Biochemist: The target is a GatB/YqeY domain-containing protein from Bacillota. We start with it and a 67-residue minibinder.

Target: MILEQLKEKMKESMKAKDKFTLTTVRMTINKLQQKSKELGRDLNEAEEIDVLTKEVKQRKDAVKMFDREDLIEQYEKEVKIIEQYLPEQMSEEEVMKLVNEKCQAEELSGPQDMGKAMKTIMPLVKGKADGNMVKECVSRVLKG

Starting binder: GEEYENIPPEELEEMSDRILELFEEEGVETEEEIDELIDLFVDAMMGSVVALRRLRRLIRKLMRRIQ

The predicted pose of the binder on its target:
């Protein structure tokens, strides 16, 4: 479970006097607790991944809007810390291979099957690949 | 009563700053004190009102060492 890993990282960061990592980890735990409170139960691992993925995406999007180098560096450091707890990221080549295999197995082709292809593929790459990159890969495969 | 979820986030941040100050200024004399501070802070973060109260008391005690 990601929550338990974050608790251990919090202890490690305090012993190392690493205030930046401690602050980032505390914020991440707070987001998990907030989601758990909304659901009225503990999160499963997939739900933990969804929370962390959202935090990473928000920061990557925000960096594009910043003029200040110090804010960019701060968010990039936070992203690197949070991403350590996400599944290993798939390369574009790995996503293309998966998309080809699944589209072939489901006999999906042409742009009219984009919705079906995305519904089949997205659950398999959740938290492992950028959603826009996956969409581009699916579009390429369906084109033939 | 009062629960951890009613604690302003600023108080938890201030407590983490105090703990780090205690470590830097040699306000902690033993590894047991280090572990106790850390364990109490983690438990308070996770919602233990008892841990929060004990943490406040321990920080206050140890801060006297570095005045």
């Amino acid at each position: 479970m990601i929550l338990e890993q974050l608790k251990e990282k919090m202890k490690e960061s305090m012993k190392a006097k690493d205030k930046f990592t401690l602050t980032t980890v505390r914020m991440t735990i707070n987001k998990l607790q907030q989601k758990s409170k909304e659901l009225g139960r503990d999160l499963n691992e997939a739900e933990e991944i969804d929370v962390l993925t959202k935090e990473v995406k928000q920061r990557k999007d925000a960096v594009k809007m910043f003029d200040r180098e110090d804010l960019i560096e701060q968010y990039e450091k936070e992203v690197k810390i949070i991403e350590q707890y996400l599944p290993e990221q798939m390369s574009e080549e790995e996503v293309m291979k998966l998309v080809n295999e699944k589209c072939q197995a489901e006999e999906l082709s042409g742009p009219q099957d984009m919705g079906k292809a995305m519904k089949t593929i997205m659950p398999l790459v959740k938290g492992k690949a950028d959603g826009n990159m996956v969409k581009e890969c699916v579009s390429r495969v369906l084109k033939g | 009563g009062e629960e951890y979820e009613n604690i302003p986030p600023e108080e938890l941040e201030e407590m983490s700053d105090r703990i780090l100050e205690l470590f830097e200024e040699e306000g902690v004399e033993t590894e047991e004190e280090i572990d106790e501070l850390i364990d109490l802070f983690v438990d308070a973060m996770m919602g233990s009102v008892v841990a929060l109260r004990r943490l406040r008391r321990l920080i206050r005690k140890l801060m006297r060492r570095i005045q």

Where is the site?

Structural biologist: It spans the target's helical surface from L3 to Q33, including a loop at K17 and D18. All structures and outcomes here are computed predictions, not measurements.

Biochemist: What does Y4F/F41M do to the binder?

Structural biologist: Y4, in a loop, has no steady contact, while F41, in helix 2, packs against target M10, M14 and R26. The pair is predicted to destabilize the complex greatly. F4 grazes target K37 and M41 only grazes R26, so losing the ring's packing is the likely cost.

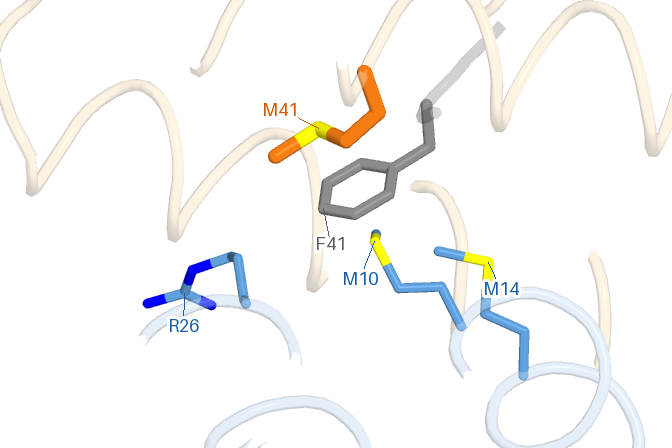
F41M near target M10, M14 and R26, with the old side chain gray, the new one orange and target residues blue. In every panel, a dashed line is a polar contact in that particular model; the description keeps to bonds found in a majority of the models.

Biochemist: And E13Q/L20Q/F23L, in helix 1?

Structural biologist: E13 brushes target R26, L20 rests on K19, and F23 on M14 and K17. This variant is expected to reduce affinity sharply. Q13 still brushes R26, but Q20 and L23 lose contact, and binder D17 loses its salt bridge. Less hydrophobic cover probably loosens this helix.

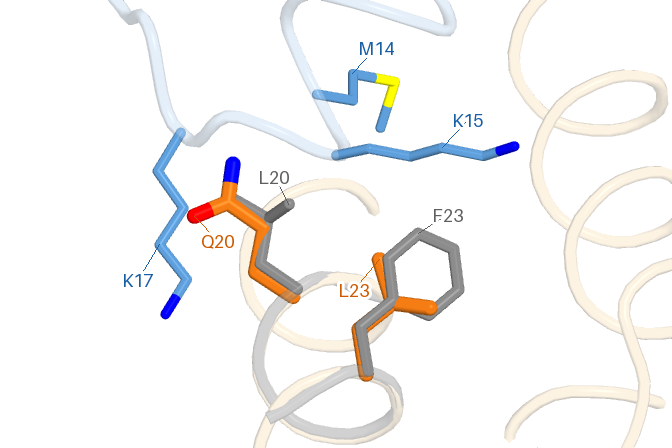
L20Q/F23L near target M14, K15 and K17, with the old binder overlaid on the new pose.

Biochemist: What about D17E/E26K?

Structural biologist: D17 forms a salt bridge with target K19, and E26 has no steady partner. The edits are predicted to be damaging. E17 keeps the bridge and K26 stays free, so their contacts explain little, though added positive charge may suit this lysine-rich site poorly.

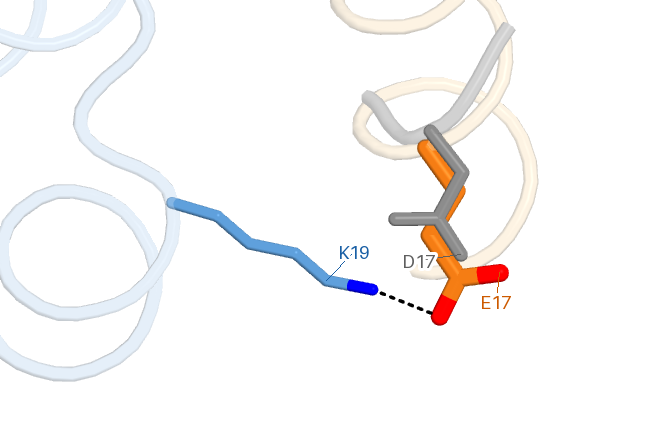
D17E beside target K19.

Biochemist: How does I34Y/I38Y fare?

Structural biologist: Both helix 2 isoleucines touch target K15, and I38 also meets K11 and M14. Affinity is expected to fall. The tyrosines keep those contacts, and Y38 hydrogen-bonds to K15's backbone, but binder D35 loses its bridge to K15. The rings may crowd that lysine.

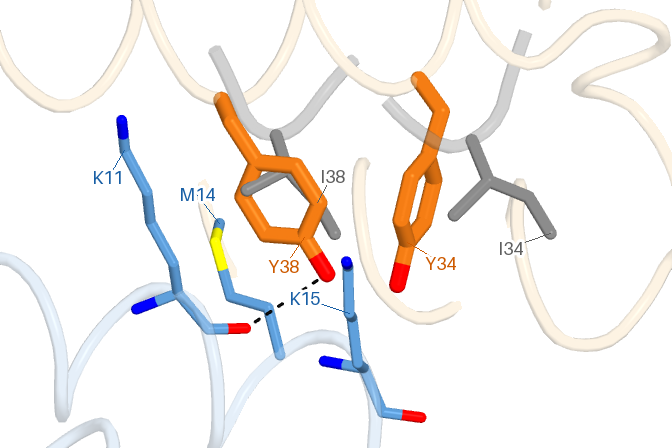
I34Y/I38Y with target K11, M14 and K15.

Biochemist: And E13V/I38M?

Structural biologist: E13 skims target R26, while I38 lies against K11, M14 and K15. The pair is predicted to destabilize the complex. V13 still skims R26, but M38 loses K15, and packing thins further along helix 2. Methionine may fit less snugly than branched isoleucine.

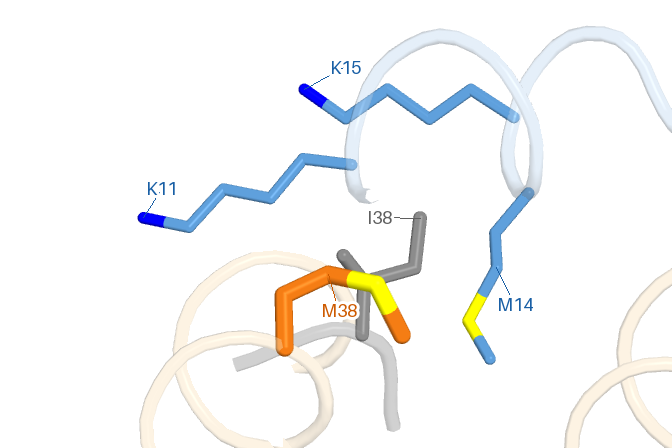
I38M with target K11, M14 and K15.

Biochemist: What happens with P9L/V42A?

Structural biologist: P9, in helix 1, hardly reaches target R26, and V42, in helix 2, packs against M10 and K11. This variant is expected to enhance affinity and becomes the current lead. L9 meets target N30, and A42 sits against K7 and K11. Leucine may add reach while alanine lets helix 2 settle closer, but their contributions cannot be separated.

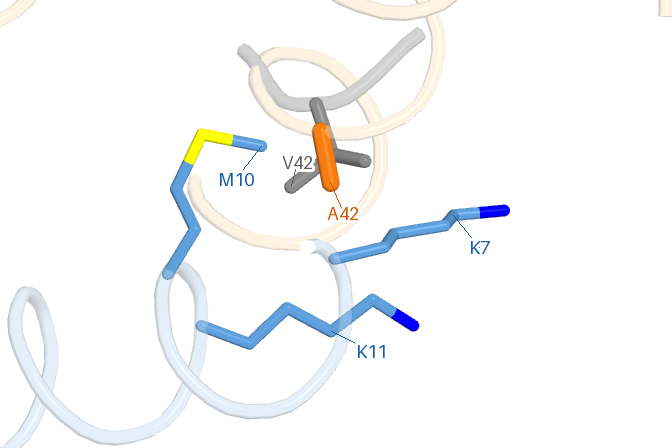
V42A with target K7, M10 and K11.

Biochemist: On that lead, what of F41Y/M45L/M46I?

Structural biologist: F41 touches target M10, M14 and R26. M45 contacts M10, R26, I29 and Q33, and M46 reaches L3, K7 and I29. The combination is predicted to be severely damaging. Y41 keeps its partners, but L45 loses M10 and Q33, and I46 has only a backbone hydrogen bond to Q33. Branched side chains probably lack methionine's flexible reach.

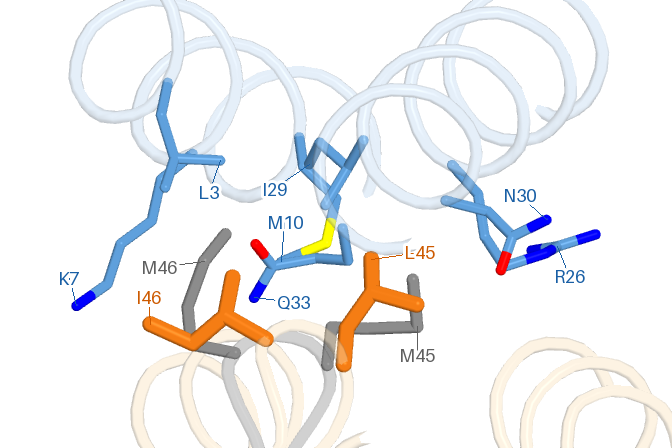
M45L/M46I amid target L3, K7, M10, R26, I29 and Q33.

Biochemist: And E5Y/L20F?

Structural biologist: E5, in a loop, has a backbone hydrogen bond with target K37, and L20 touches K19 and L22. The pair is predicted to be tolerated, without gain, so the lead stays. F20 adds target M14 and K17, while Y5 loses contact and binder D35 loses its bridge. Gains and losses may cancel.

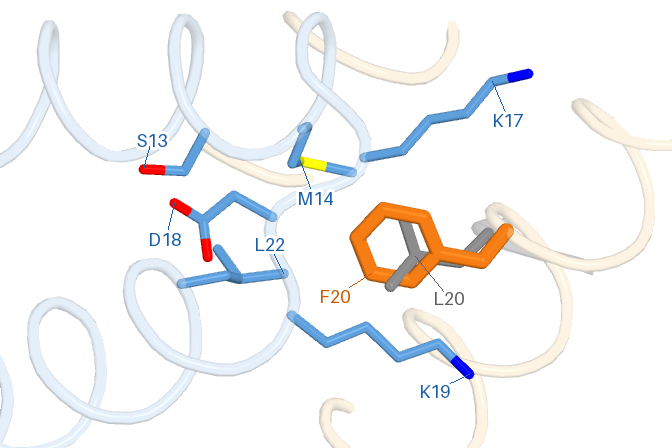
L20F near target M14, K17, K19 and L22.

Biochemist: What does E13D/D17I/D35E do?

Structural biologist: E13 now packs against target R26, while D17 and D35 pair with K19 and K15. These edits are predicted to stabilize the complex, and together they give the current lead. The pose shifts: D13 touches target L22, hydrogen-bonds to T23 and forms a salt bridge with R26. I17 lies against K17, K19 and L22, and E35 keeps the K15 bridge. Binder E14 takes over pairing with K19, so the design probably gains hydrophobic packing without giving up that charge pair.

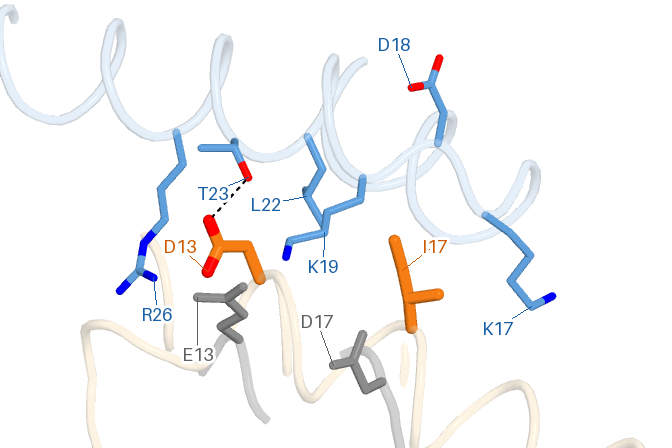
E13D/D17I near target K17, K19, L22, T23 and R26, with the old binder overlaid on the new pose.

Biochemist: From there, how about E21S/E29M?

Structural biologist: E21 leans on target K17, and E29 sits in a loop without a partner. Affinity is expected to stay about level, and the lead is kept. S21 only grazes K17 and M29 stays free, suggesting both positions are peripheral.

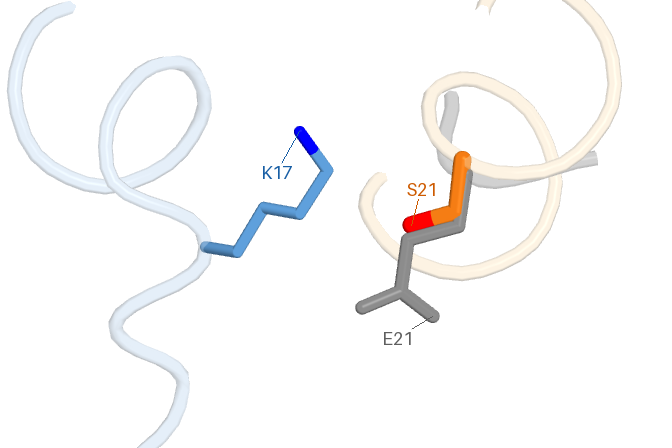
E21S beside target K17.

Biochemist: And I17A/L20I?

Structural biologist: I17 covers target K17, K19 and L22, and L20 now rests on M14. A steep drop in affinity is expected. A17 loses contact, I20 moves to K19, and in the shifted pose binder D13 leaves L22 and T23. Alanine is probably too small to hold that arrangement.

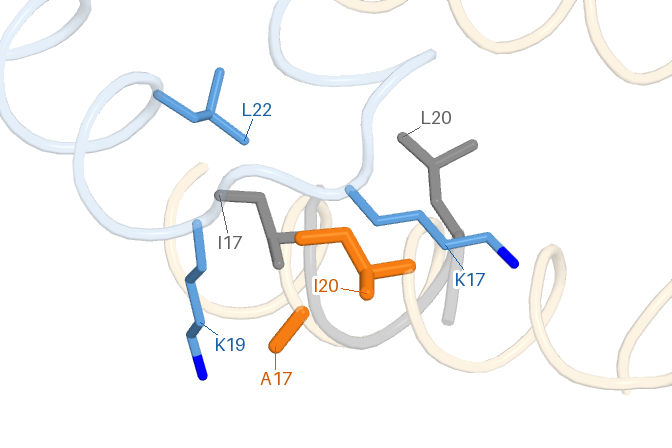
I17A/L20I near target K17, K19 and L22, with the old binder overlaid on the new pose.

Biochemist: What about G1S/E5D/R56M?

Structural biologist: Loop residues G1 and E5, and R56 in helix 3, have no steady target contact. The variant is predicted to destabilize the complex markedly. The replacements have none either. Binder L9, S16 and M45 each lose a contact, but why is unclear.

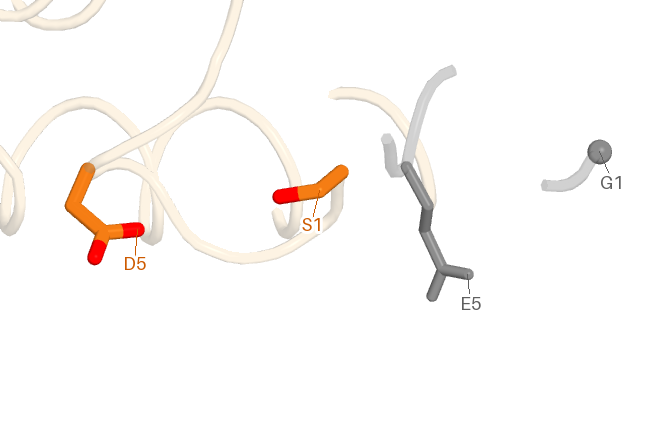
G1S/E5D, with the old binder overlaid on the new pose and no target residue close enough to draw.

Biochemist: And S16D/E35N/F41K?

Structural biologist: S16 and F41 both touch target M14, and E35 pairs with K15. The set is predicted to be highly damaging. D16 gains L22 and a bridge to R26, but binder D13 loses L22 and T23, and N35 cannot form a salt bridge. D16 and K41 also put charges against M14, which probably prefers uncharged neighbors.

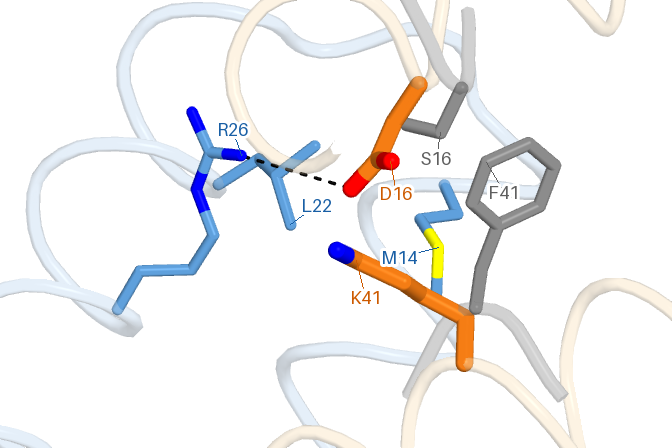
S16D/F41K with target M14, L22 and R26.

Biochemist: How does I17D/M45Y/M46F turn out?

Structural biologist: I17 packs against target K17, K19 and L22, and M45 against M10, L22 and R26. M46 contacts L3, K7, M10, I29 and Q33. These edits are expected to reduce affinity. D17 has only a K19 bridge, Y45 trades L22 for I29 and a hydrogen bond to N30, and F46 loses Q33. The pose shifts and binder D13 leaves T23, so the new polar contacts apparently fail to compensate.

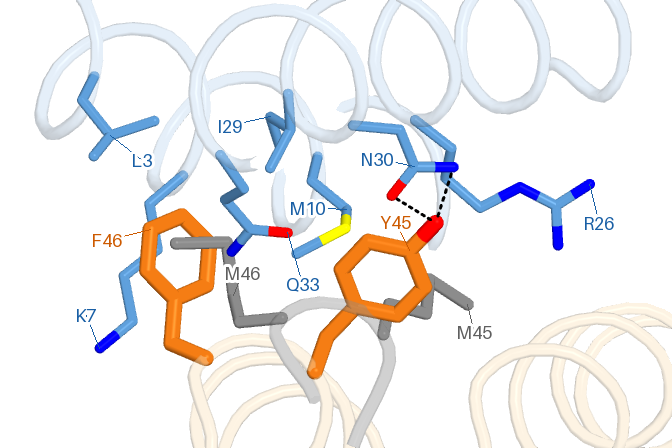
M45Y/M46F amid target L3, K7, M10, R26, I29, N30 and Q33.

Biochemist: And L9I/D13A/E24F?

Structural biologist: L9 has a backbone hydrogen bond with target R26, D13 engages L22, T23 and R26, and E24 pairs with K17. The complex is predicted to be destabilized. I9 keeps its bond, but A13 retains only L22 and F24 loses contact. Removing both acids' partnerships is the likely cause.

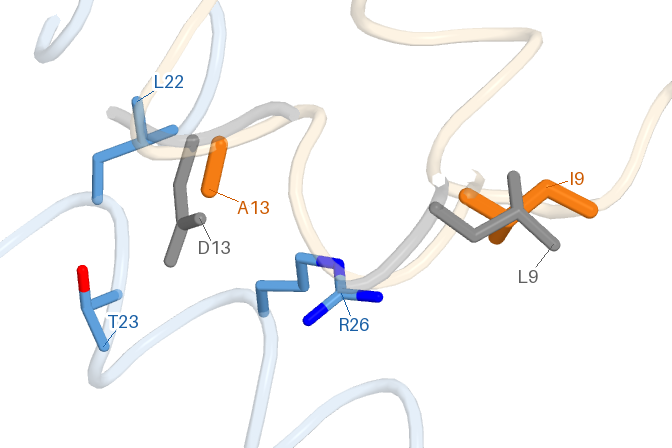
L9I/D13A with target L22, T23 and R26.

Biochemist: What of D13Y/F41I?

Structural biologist: D13 contacts target L22, T23 and R26, and F41 rests on M14. The pair is expected to reduce affinity greatly. Y13 packs against L22 and R26 without aspartate's polar bonds, I41 still meets M14, and binder E14 leaves K19. Binder E10 picks up R26, but apparently cannot make up the loss.

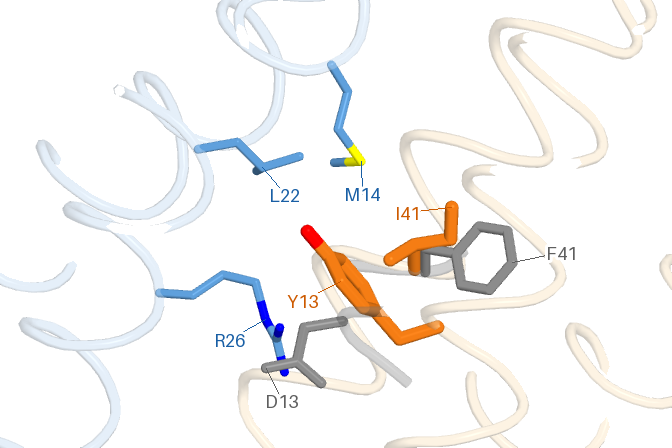
D13Y/F41I near target M14, L22 and R26, with the old binder overlaid on the new pose.

Biochemist: And E11A/I38L/M46F?

Structural biologist: E11 skims target R26, I38 touches K11 and K15, and M46 contacts L3, K7, M10, I29 and Q33. The predicted damage is large. A11 loses contact, L38 adds M14, and F46 loses L3 and Q33. A rigid ring may fit poorly there, though these modest changes do not fully explain the size of the effect.

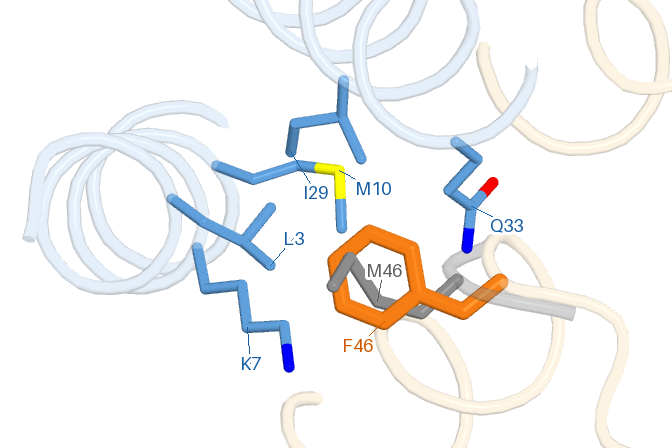
M46F with target L3, K7, M10, I29 and Q33.

Biochemist: Which design comes out best?

Structural biologist: The one carrying P9L/E13D/D17I/D35E/V42A. It is expected to enhance affinity greatly over the start, and its interface is modelled with confidence.

Final binder: GEEYENIPLEELDEMSIRILELFEEEGVETEEEIEELIDLFADAMMGSVVALRRLRRLIRKLMRRIQ

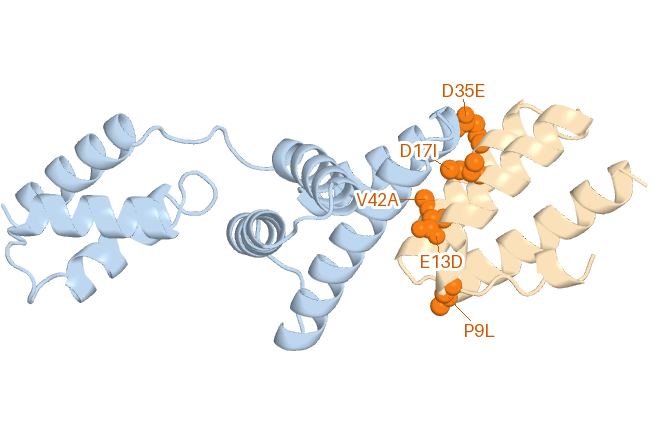
The final complex, with the target pale blue, the binder pale orange and side chains that differ from the start as orange spheres.

Biochemist: So what does this target want?

Structural biologist: The predictions favor hydrophobic packing ringed by acids. On helix 1, that means a short acid at 13 for target T23 and R26, isoleucine at 17 against L22 and the neighboring lysines, and a sizeable hydrophobe at 20. Leucine at 9 arrives together with a small alanine at 42. On helix 2, they favor isoleucine at 38, phenylalanine at 41 against target M14, and flexible methionines at 45 and 46 around target M10. Binder acids at 14, 24, 35, 39 and 43 meet target K19, K17, K15, K11 and K7, respectively.

They disfavor stripping the acids at 13, 24 and 35, shrinking I17, placing charges against target M14, and putting rings at 34 and 38 or rings and branches at 45 and 46. Every variant replacing F41 is also predicted to be far weaker. Since edits always come in groups, each single-position preference remains an inference.